Engineer: The target is the Cupin 2 conserved barrel domain-containing protein from Alteromonadales: MPCNQLNKGLGRFGIKYLAVLLAMFVSVSGAKPKLGSKEILLDNDKVQIVRLSYPVGTESGMHKLDYANRAVYFVKGGKLELVYADPQKASMVLVVEDGAASLQLAVEHNVKNIGDTEIVIIETEIK

The starting nanobody, numbered sequentially, is: DVQLQASGGGSVQAGGSLRLSCVASQNILSYYEAGWYRQVPGSQRERVALIGPAARMIAGSVEGRFTISRDNAKNSIYLQMNNLKPEDSAVYYCRAKLGGPYWGQGTQVTVSS

Computed backbone of the complex, before any changes:
Amino acid sequence: MPCNQLNKGLGRFGIKYLAVLLAMFVSVSGAKPKLGSKEILLDNDKVQIVRLSYPVGTESGMHKLDYANRAVYFVKGGKLELVYADPQKASMVLVVEDGAASLQLAVEHNVKNIGDTEIVIIETEIK
Amino acid sequence: DVQLQASGGGSVQAGGSLRLSCVASQNILSYYEAGWYRQVPGSQRERVALIGPAARMIAGSVEGRFTISRDNAKNSIYLQMNNLKPEDSAVYYCRAKLGGPYWGQGTQVTVSS
Repeated sequence: MPCNQLNKGLGRFGIKYLAVLLAMFVSVSGAKPKLGSKEILLDNDKVQIVRLSYPVGTESGMHKLDYANRAVYFVKGGKLELVYADPQKASMVLVVEDGAASLQLAVEHNVKNIGDTEIVIIETEIK
Repeated sequence: DVQLQASGGGSVQAGGSLRLSCVASQNILSYYEAGWYRQVPGSQRERVALIGPAARMIAGSVEGRFTISRDNAKNSIYLQMNNLKPEDSAVYYCRAKLGGPYWGQGTQVTVSS
């Protein structure tokens, strides 16, 4: 039964690490970031297509992208900031028009909508 | 074959301004990603500013101080650098991507305090 084995592992070591991480994040942040949304439009063995929606002041959260080819299309452009997990790597500020298309940067980052309008992206990951 | 020529570097005191220019040997800059990178000795080239057909990108460390622009009639891109700081001192390279990346020769920017 997986629950008994999970309880043993989680009870001795997993809970201790989780509690320390939660305490550190709560004391550092004080507030939760506002997140955008992701809607899966198509997902098969060849591609995944998603709609990403970033209302004003929202962000993606820190995440790592695969090395696979990824194309993005801005249904609604705007001003956004890419903040990288590597603290020595300077962030990048993008100003993007509606209808812009690009191949993706494949690094771990957080996408923040720092403009005054909603940003909407269609993202295609080619498996 | 695409050749890129960068110019406009020089020495300036902190708070000063410089304008870098990059001209391509072919009329292609309007269609492709182009921009500026900089390098200090012992480091990798870092992106400073990029411009494409429908987007531009600028490093957060220079946002508000540096502006990238393009003049399609002159097949040129520009980097306007205002309020320069000593940490902006570097060799600046223009780059255009057409199949593989094409690099111009660098132009030195030196900012003294």

Analyst: All structures and binding effects here come from computation, not measurement.

Engineer: Take M57F with A59Y, in the binder's CDR2. Met57 rests against target Met92 and Leu94, and Ala59 against Met92.

Analyst: A large predicted loss, with no reliable binding arrangement. Two added rings may crowd target Met92.

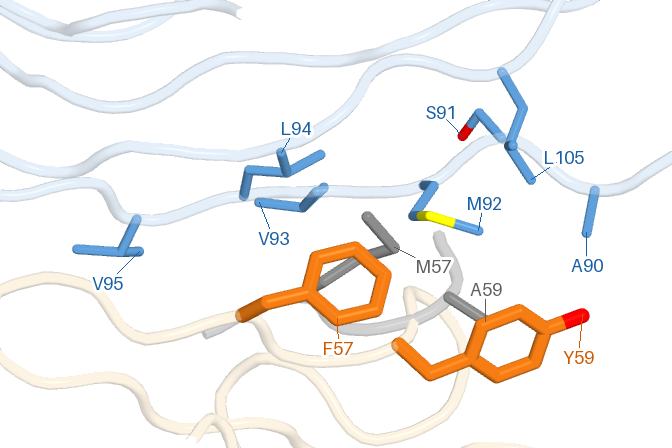
M57F and A59Y near target Met92 and Leu94, with old side chains gray, new ones orange and target residues blue. Each close-up shows one of several predicted models, with close polar atoms joined by dashes; only those that persist from model to model count as bonds in the text.

Engineer: What about R56D with I58L? These binder positions make backbone hydrogen bonds to target Val95 and Val93 respectively, and Arg56 also leans on Val95.

Analyst: That is predicted to be strongly deleterious, and the pose becomes uncertain. The bonds suggest strand pairing, which aspartate, a poor strand former, could upset.

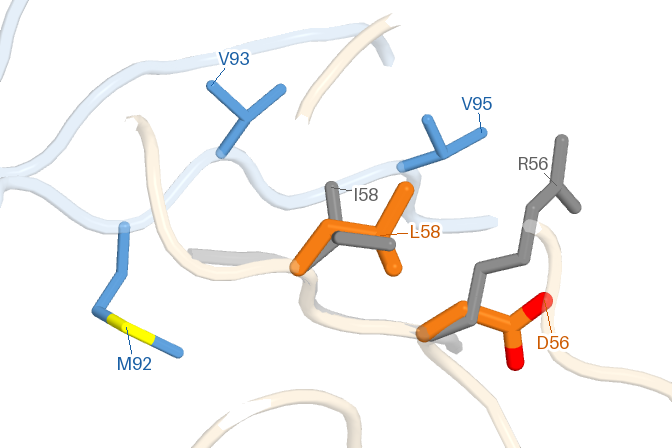
R56D and I58L overlaid on the earlier pose, near target Val93 and Val95.

Engineer: And A54F with I58V? Binder Ala54, also in CDR2, bonds backbone to backbone with target Glu97 and touches Ala100.

Analyst: It is predicted to be neutral. Phe54 and Val58 reproduce the old contacts, so there seems to be room for a ring at 54. The start remains the current lead.

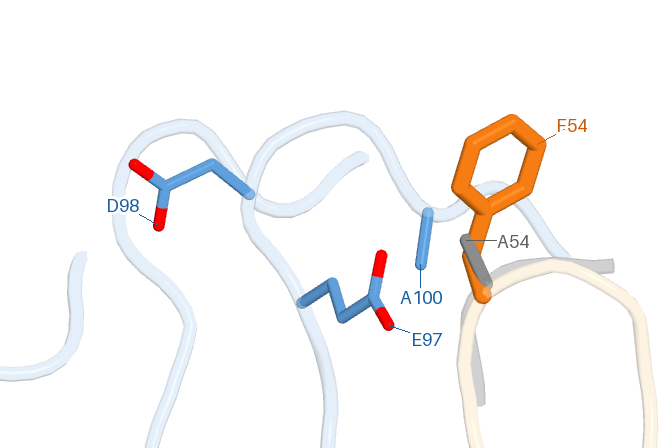
A54F near target Glu97 and Ala100.

Engineer: Next is A55P with M57V. Binder Ala55 sits against target Val96, and Met57 against Met92 and Leu94.

Analyst: A much poorer predicted binder, with no dependable pose. Proline may distort the pairing backbone, or valine may be too short.

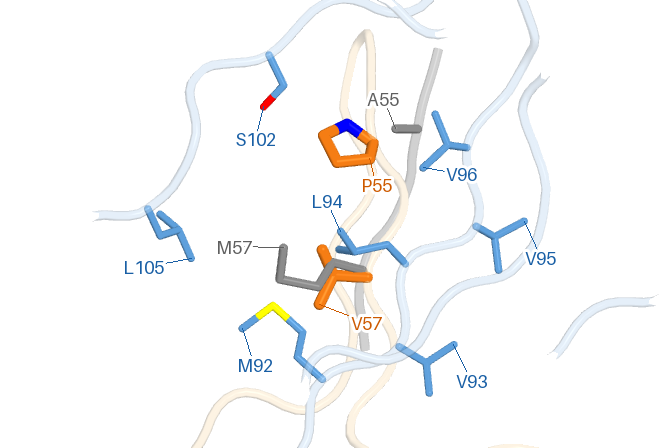
A55P and M57V near target Met92, Leu94 and Val96.

Engineer: How about A54G with R56S, trimming the side chains that touch target Ala100 and Val95?

Analyst: That is predicted to be beneficial and becomes the current lead. Both side-chain contacts go, but the backbone bonds stay, and binder Ile58 now touches target Val93. The segment may settle better, though neither substitution can be credited alone.

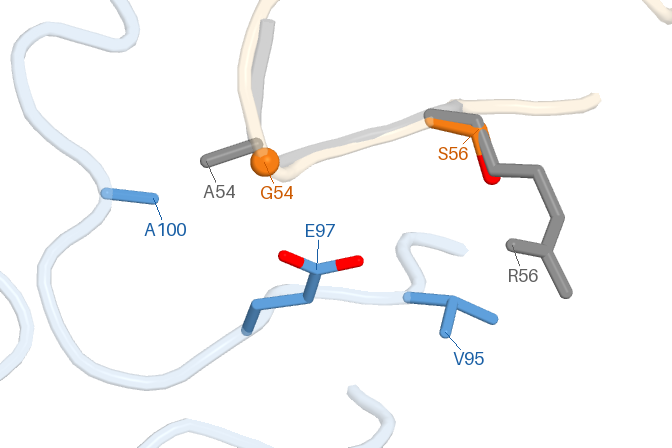
A54G and R56S near target Val95, Glu97 and Ala100.

Engineer: On that lead, what do P53S and I58A do? Binder Pro53, in CDR2, only grazes target Ala100, while Ile58 meets Val93.

Analyst: They give a predicted loss. Ser53 brushes target Ala100 and Ala101. Ala58 keeps its backbone bond but loses the side-chain contact with Val93, a possible cause.

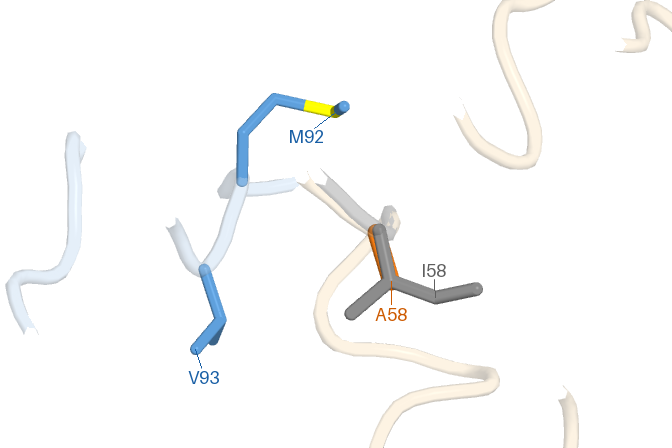
I58A near target Met92 and Val93.

Engineer: Consider G54D, A55P and S56T, where the binder meets target Glu97, Val96 and Val95 respectively.

Analyst: This is predicted to be severely damaging, leaving no trustworthy pose. Both Pro55 mutants behave this way, which casts suspicion on the rigid proline without isolating it.

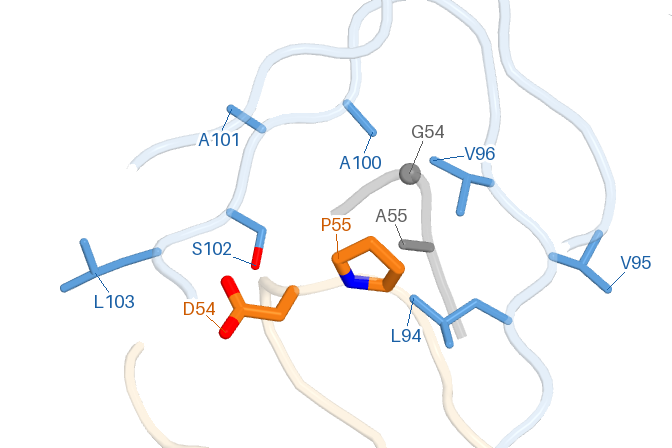
G54D and A55P near target Val95, Val96 and Ala100.

Engineer: And P53L with G54A? Pro53 skims target Ala100, and Gly54 offers Glu97 only its backbone.

Analyst: A poorer predicted binder. Leu53 grazes target Glu97 and Ala54 regains Ala100, but binder framework Arg47 loses a hydrogen bond to target Tyr84. Perhaps the binder shifts.

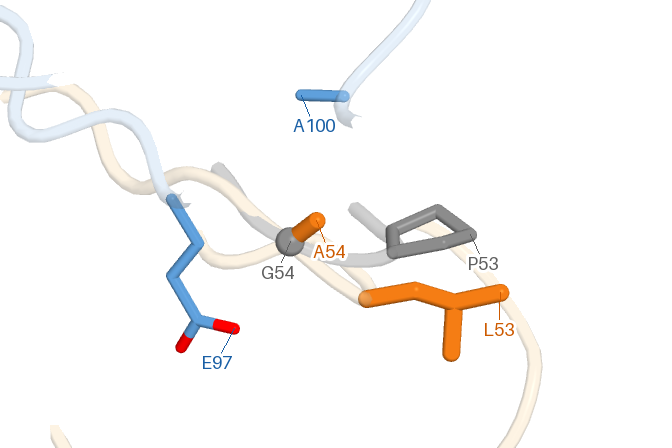
P53L and G54A near target Glu97 and Ala100.

Engineer: What of G54W with I58V, at the contacts with target Glu97 and Val93?

Analyst: The pair is predicted to be deleterious. Trp54 reaches target Ala100, but Val58 gives up the side-chain contact with Val93, and binder Arg47 again loses target Tyr84. Those losses may outweigh the addition.

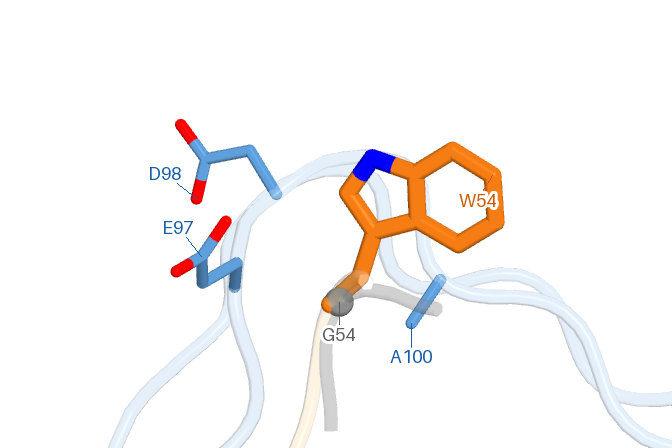
G54W near target Glu97 and Ala100.

Engineer: Suppose I58V comes with A55G instead, removing the methyl that rests on target Val96.

Analyst: That is a predicted loss. Gly55 only skims target Val95 and Val96, and Val58 keeps just its backbone bond. Reduced hydrophobic burial probably contributes.

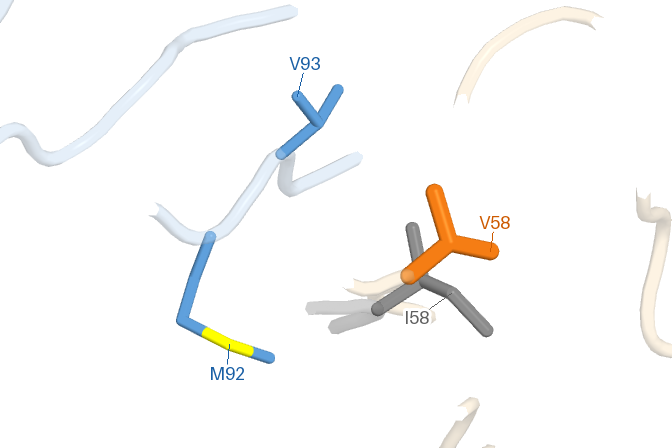
I58V near target Met92 and Val93.

Engineer: Now G54H with S56W. The old residues hold target Glu97 and Val95 through backbone alone.

Analyst: It is predicted to be tolerated, with no real change, so the current lead stands. His54 adds a hydrogen bond to target Glu97 and touches Ala100, while Trp56 covers Val95. Extra contacts need not mean a predicted gain.

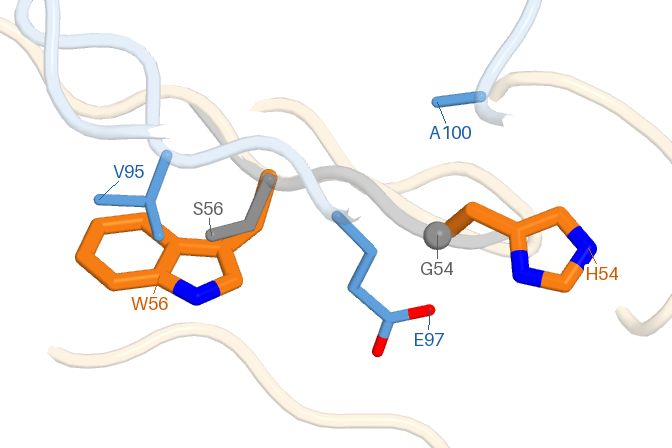
G54H and S56W near target Val95, Glu97 and Ala100.

Engineer: How does G54Y with I58Q fare? Gly54 pairs with target Glu97, and Ile58 lies against Val93.

Analyst: It is predicted to be highly deleterious. Both backbone bonds survive and Tyr54 touches target Ala100, but Gln58 loses the side-chain contact. A polar amide may suit Val93 poorly.

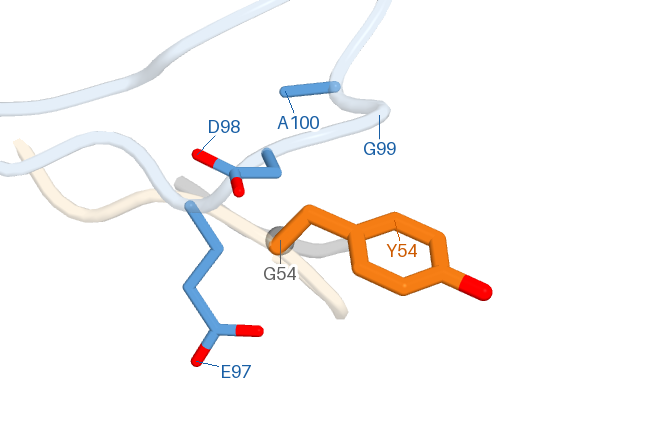
G54Y near target Glu97 and Ala100.

Engineer: And P53T, G54E and S56I, where the binder grazes target Ala100 and pairs with Glu97 and Val95?

Analyst: A poorer predicted binder. Thr53 brushes target Glu97, Glu54 hydrogen-bonds to Ala100's backbone, and Ile56 stays paired, but binder Ile58 slips off Val93's side chain. Another acid near target Glu97 may also be unfavorable.

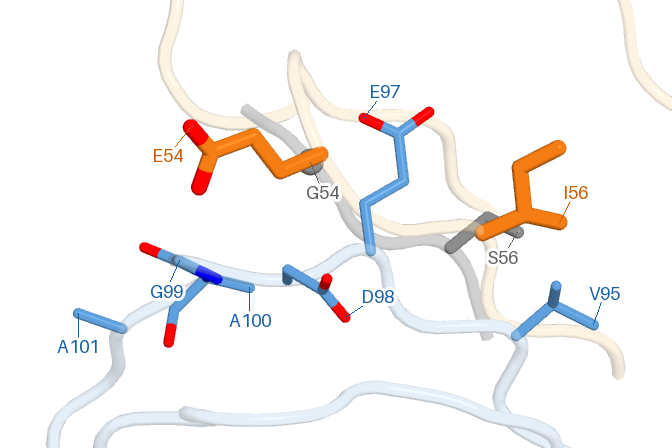
G54E and S56I near target Val95, Glu97 and Ala100.

Engineer: What about G54I with I58G, at the positions paired with target Glu97 and Val93?

Analyst: A large predicted loss, without a convincing pose. Glycine at 58 may loosen the strand, or branched isoleucine may strain the backbone at 54.

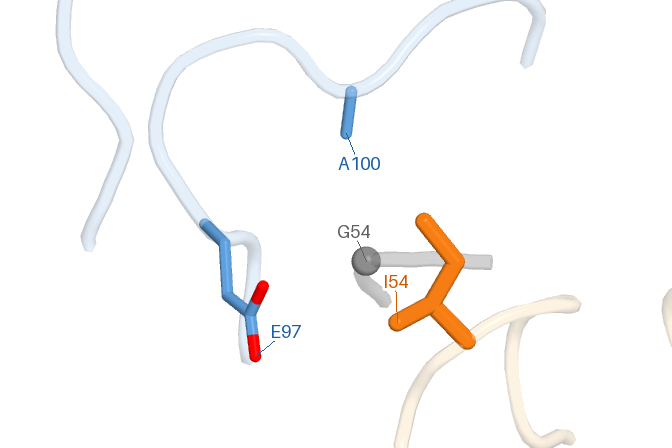
G54I overlaid on the earlier pose, near target Glu97 and Ala100.

Engineer: Take A55F with S56W. Ala55 touches target Val96, and Ser56 pairs with Val95.

Analyst: This is predicted to be advantageous and becomes the current lead. Phe55 spans target Leu94 and Val96, and Trp56 covers Val95, although binder Ile58 loses its side-chain contact with Val93. The rings plausibly bury more of this hydrophobic strand. S56W brought no predicted gain alongside G54H, which hints at Phe55 without proving it.

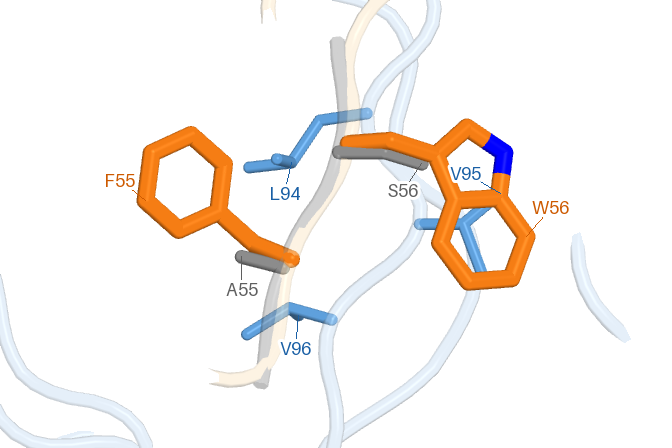
A55F and S56W near target Leu94, Val95 and Val96.

Engineer: From there, G54D with I58F? Both old residues now contribute only backbone bonds, to target Glu97 and Val93.

Analyst: That is predicted to be damaging. The bonds persist, Asp54 touches target Glu97 and Ala100, and binder Trp56 reaches Glu97. Repulsion between the acids is a possible reason.

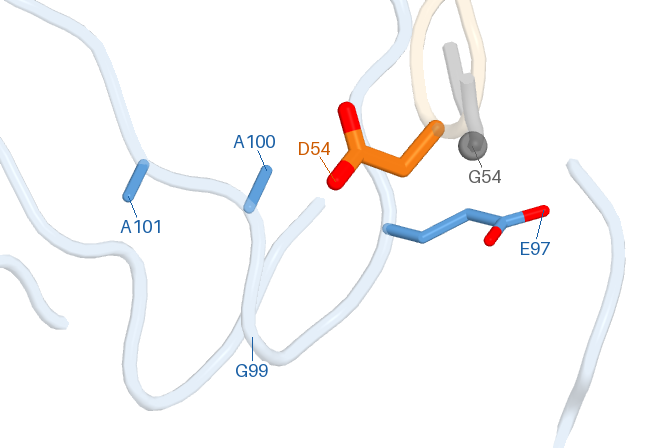
G54D near target Glu97 and Ala100, with the old binder overlaid on the new pose.

Engineer: What about M57L, I58Y and G99R? Met57 meets target Met92 and Leu94, Ile58 pairs with Val93, and binder Gly99, in CDR3, has no lasting target contact.

Analyst: A better predicted binder, and the new current lead. Leu57 and Tyr58 keep the old contacts, Arg99 makes no steady one, and binder Trp56 extends to target Glu97. The poorer G54D and I58F mutant has that extension too, so the contacts leave this result unexplained.

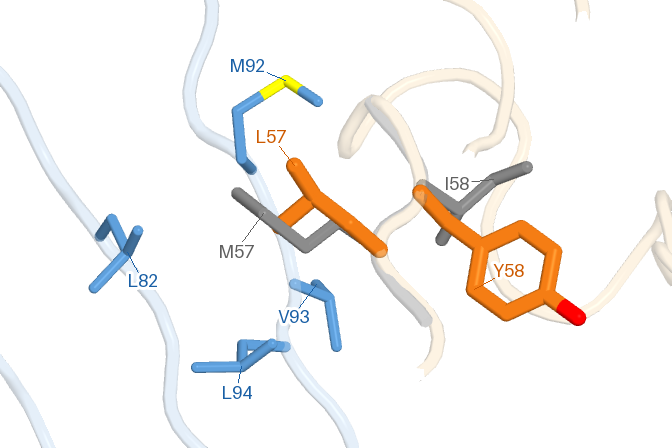
M57L and I58Y near target Met92, Val93 and Leu94.

Engineer: And W56Y with L57F? Trp56 lies across target Val95 and Glu97, and Leu57 against Met92 and Leu94.

Analyst: A large predicted loss. Tyr56 keeps target Val95 but loses Glu97, while Phe57 touches the same partners as leucine. Both Phe57 mutants fare badly, so a ring may fit poorly there, though it is never tested alone.

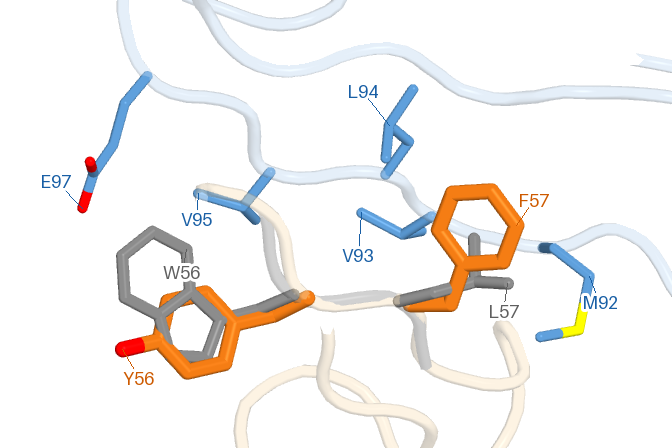
W56Y and L57F near target Met92, Leu94, Val95 and Glu97.

Engineer: Which design comes out best?

Analyst: The one carrying A54G, A55F, R56W, M57L, I58Y and G99R, a far better predicted binder than the start, with a confidently modelled interface: DVQLQASGGGSVQAGGSLRLSCVASQNILSYYEAGWYRQVPGSQRERVALIGPGFWLYAGSVEGRFTISRDNAKNSIYLQMNNLKPEDSAVYYCRAKLRGPYWGQGTQVTVSS

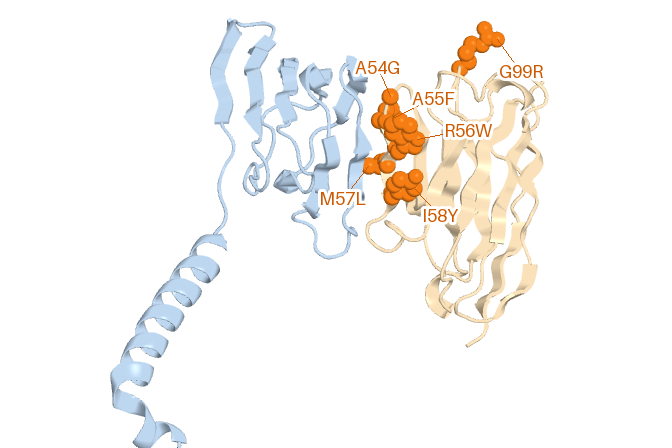
The final complex, with the target pale blue, the binder pale orange and side chains that differ from the start as orange spheres.

Engineer: So what does this target want?

Analyst: The predictions favor a binder that pairs along its strand, with backbone bonds from binder positions 54, 56, 58 and 60 to target Glu97, Val95, Val93 and Ser91. In the framework, binder Glu63 forms a salt bridge with target Lys79 and touches Val93, while Arg47 rests on target Met92.

For side chains, they favor glycine at 54, though some rings are tolerated, phenylalanine at 55 over target Leu94 and Val96, tryptophan at 56 over Val95 and Glu97, and leucine or methionine at 57 against Met92 and Leu94. Tyrosine works at 58, where the backbone makes the contact. They disfavor replacing Pro53, acids at 54 or 56, proline or glycine at 55, phenylalanine or valine at 57, and tiny residues or glutamine at 58. Because substitutions always come in combination, each preference remains an inference.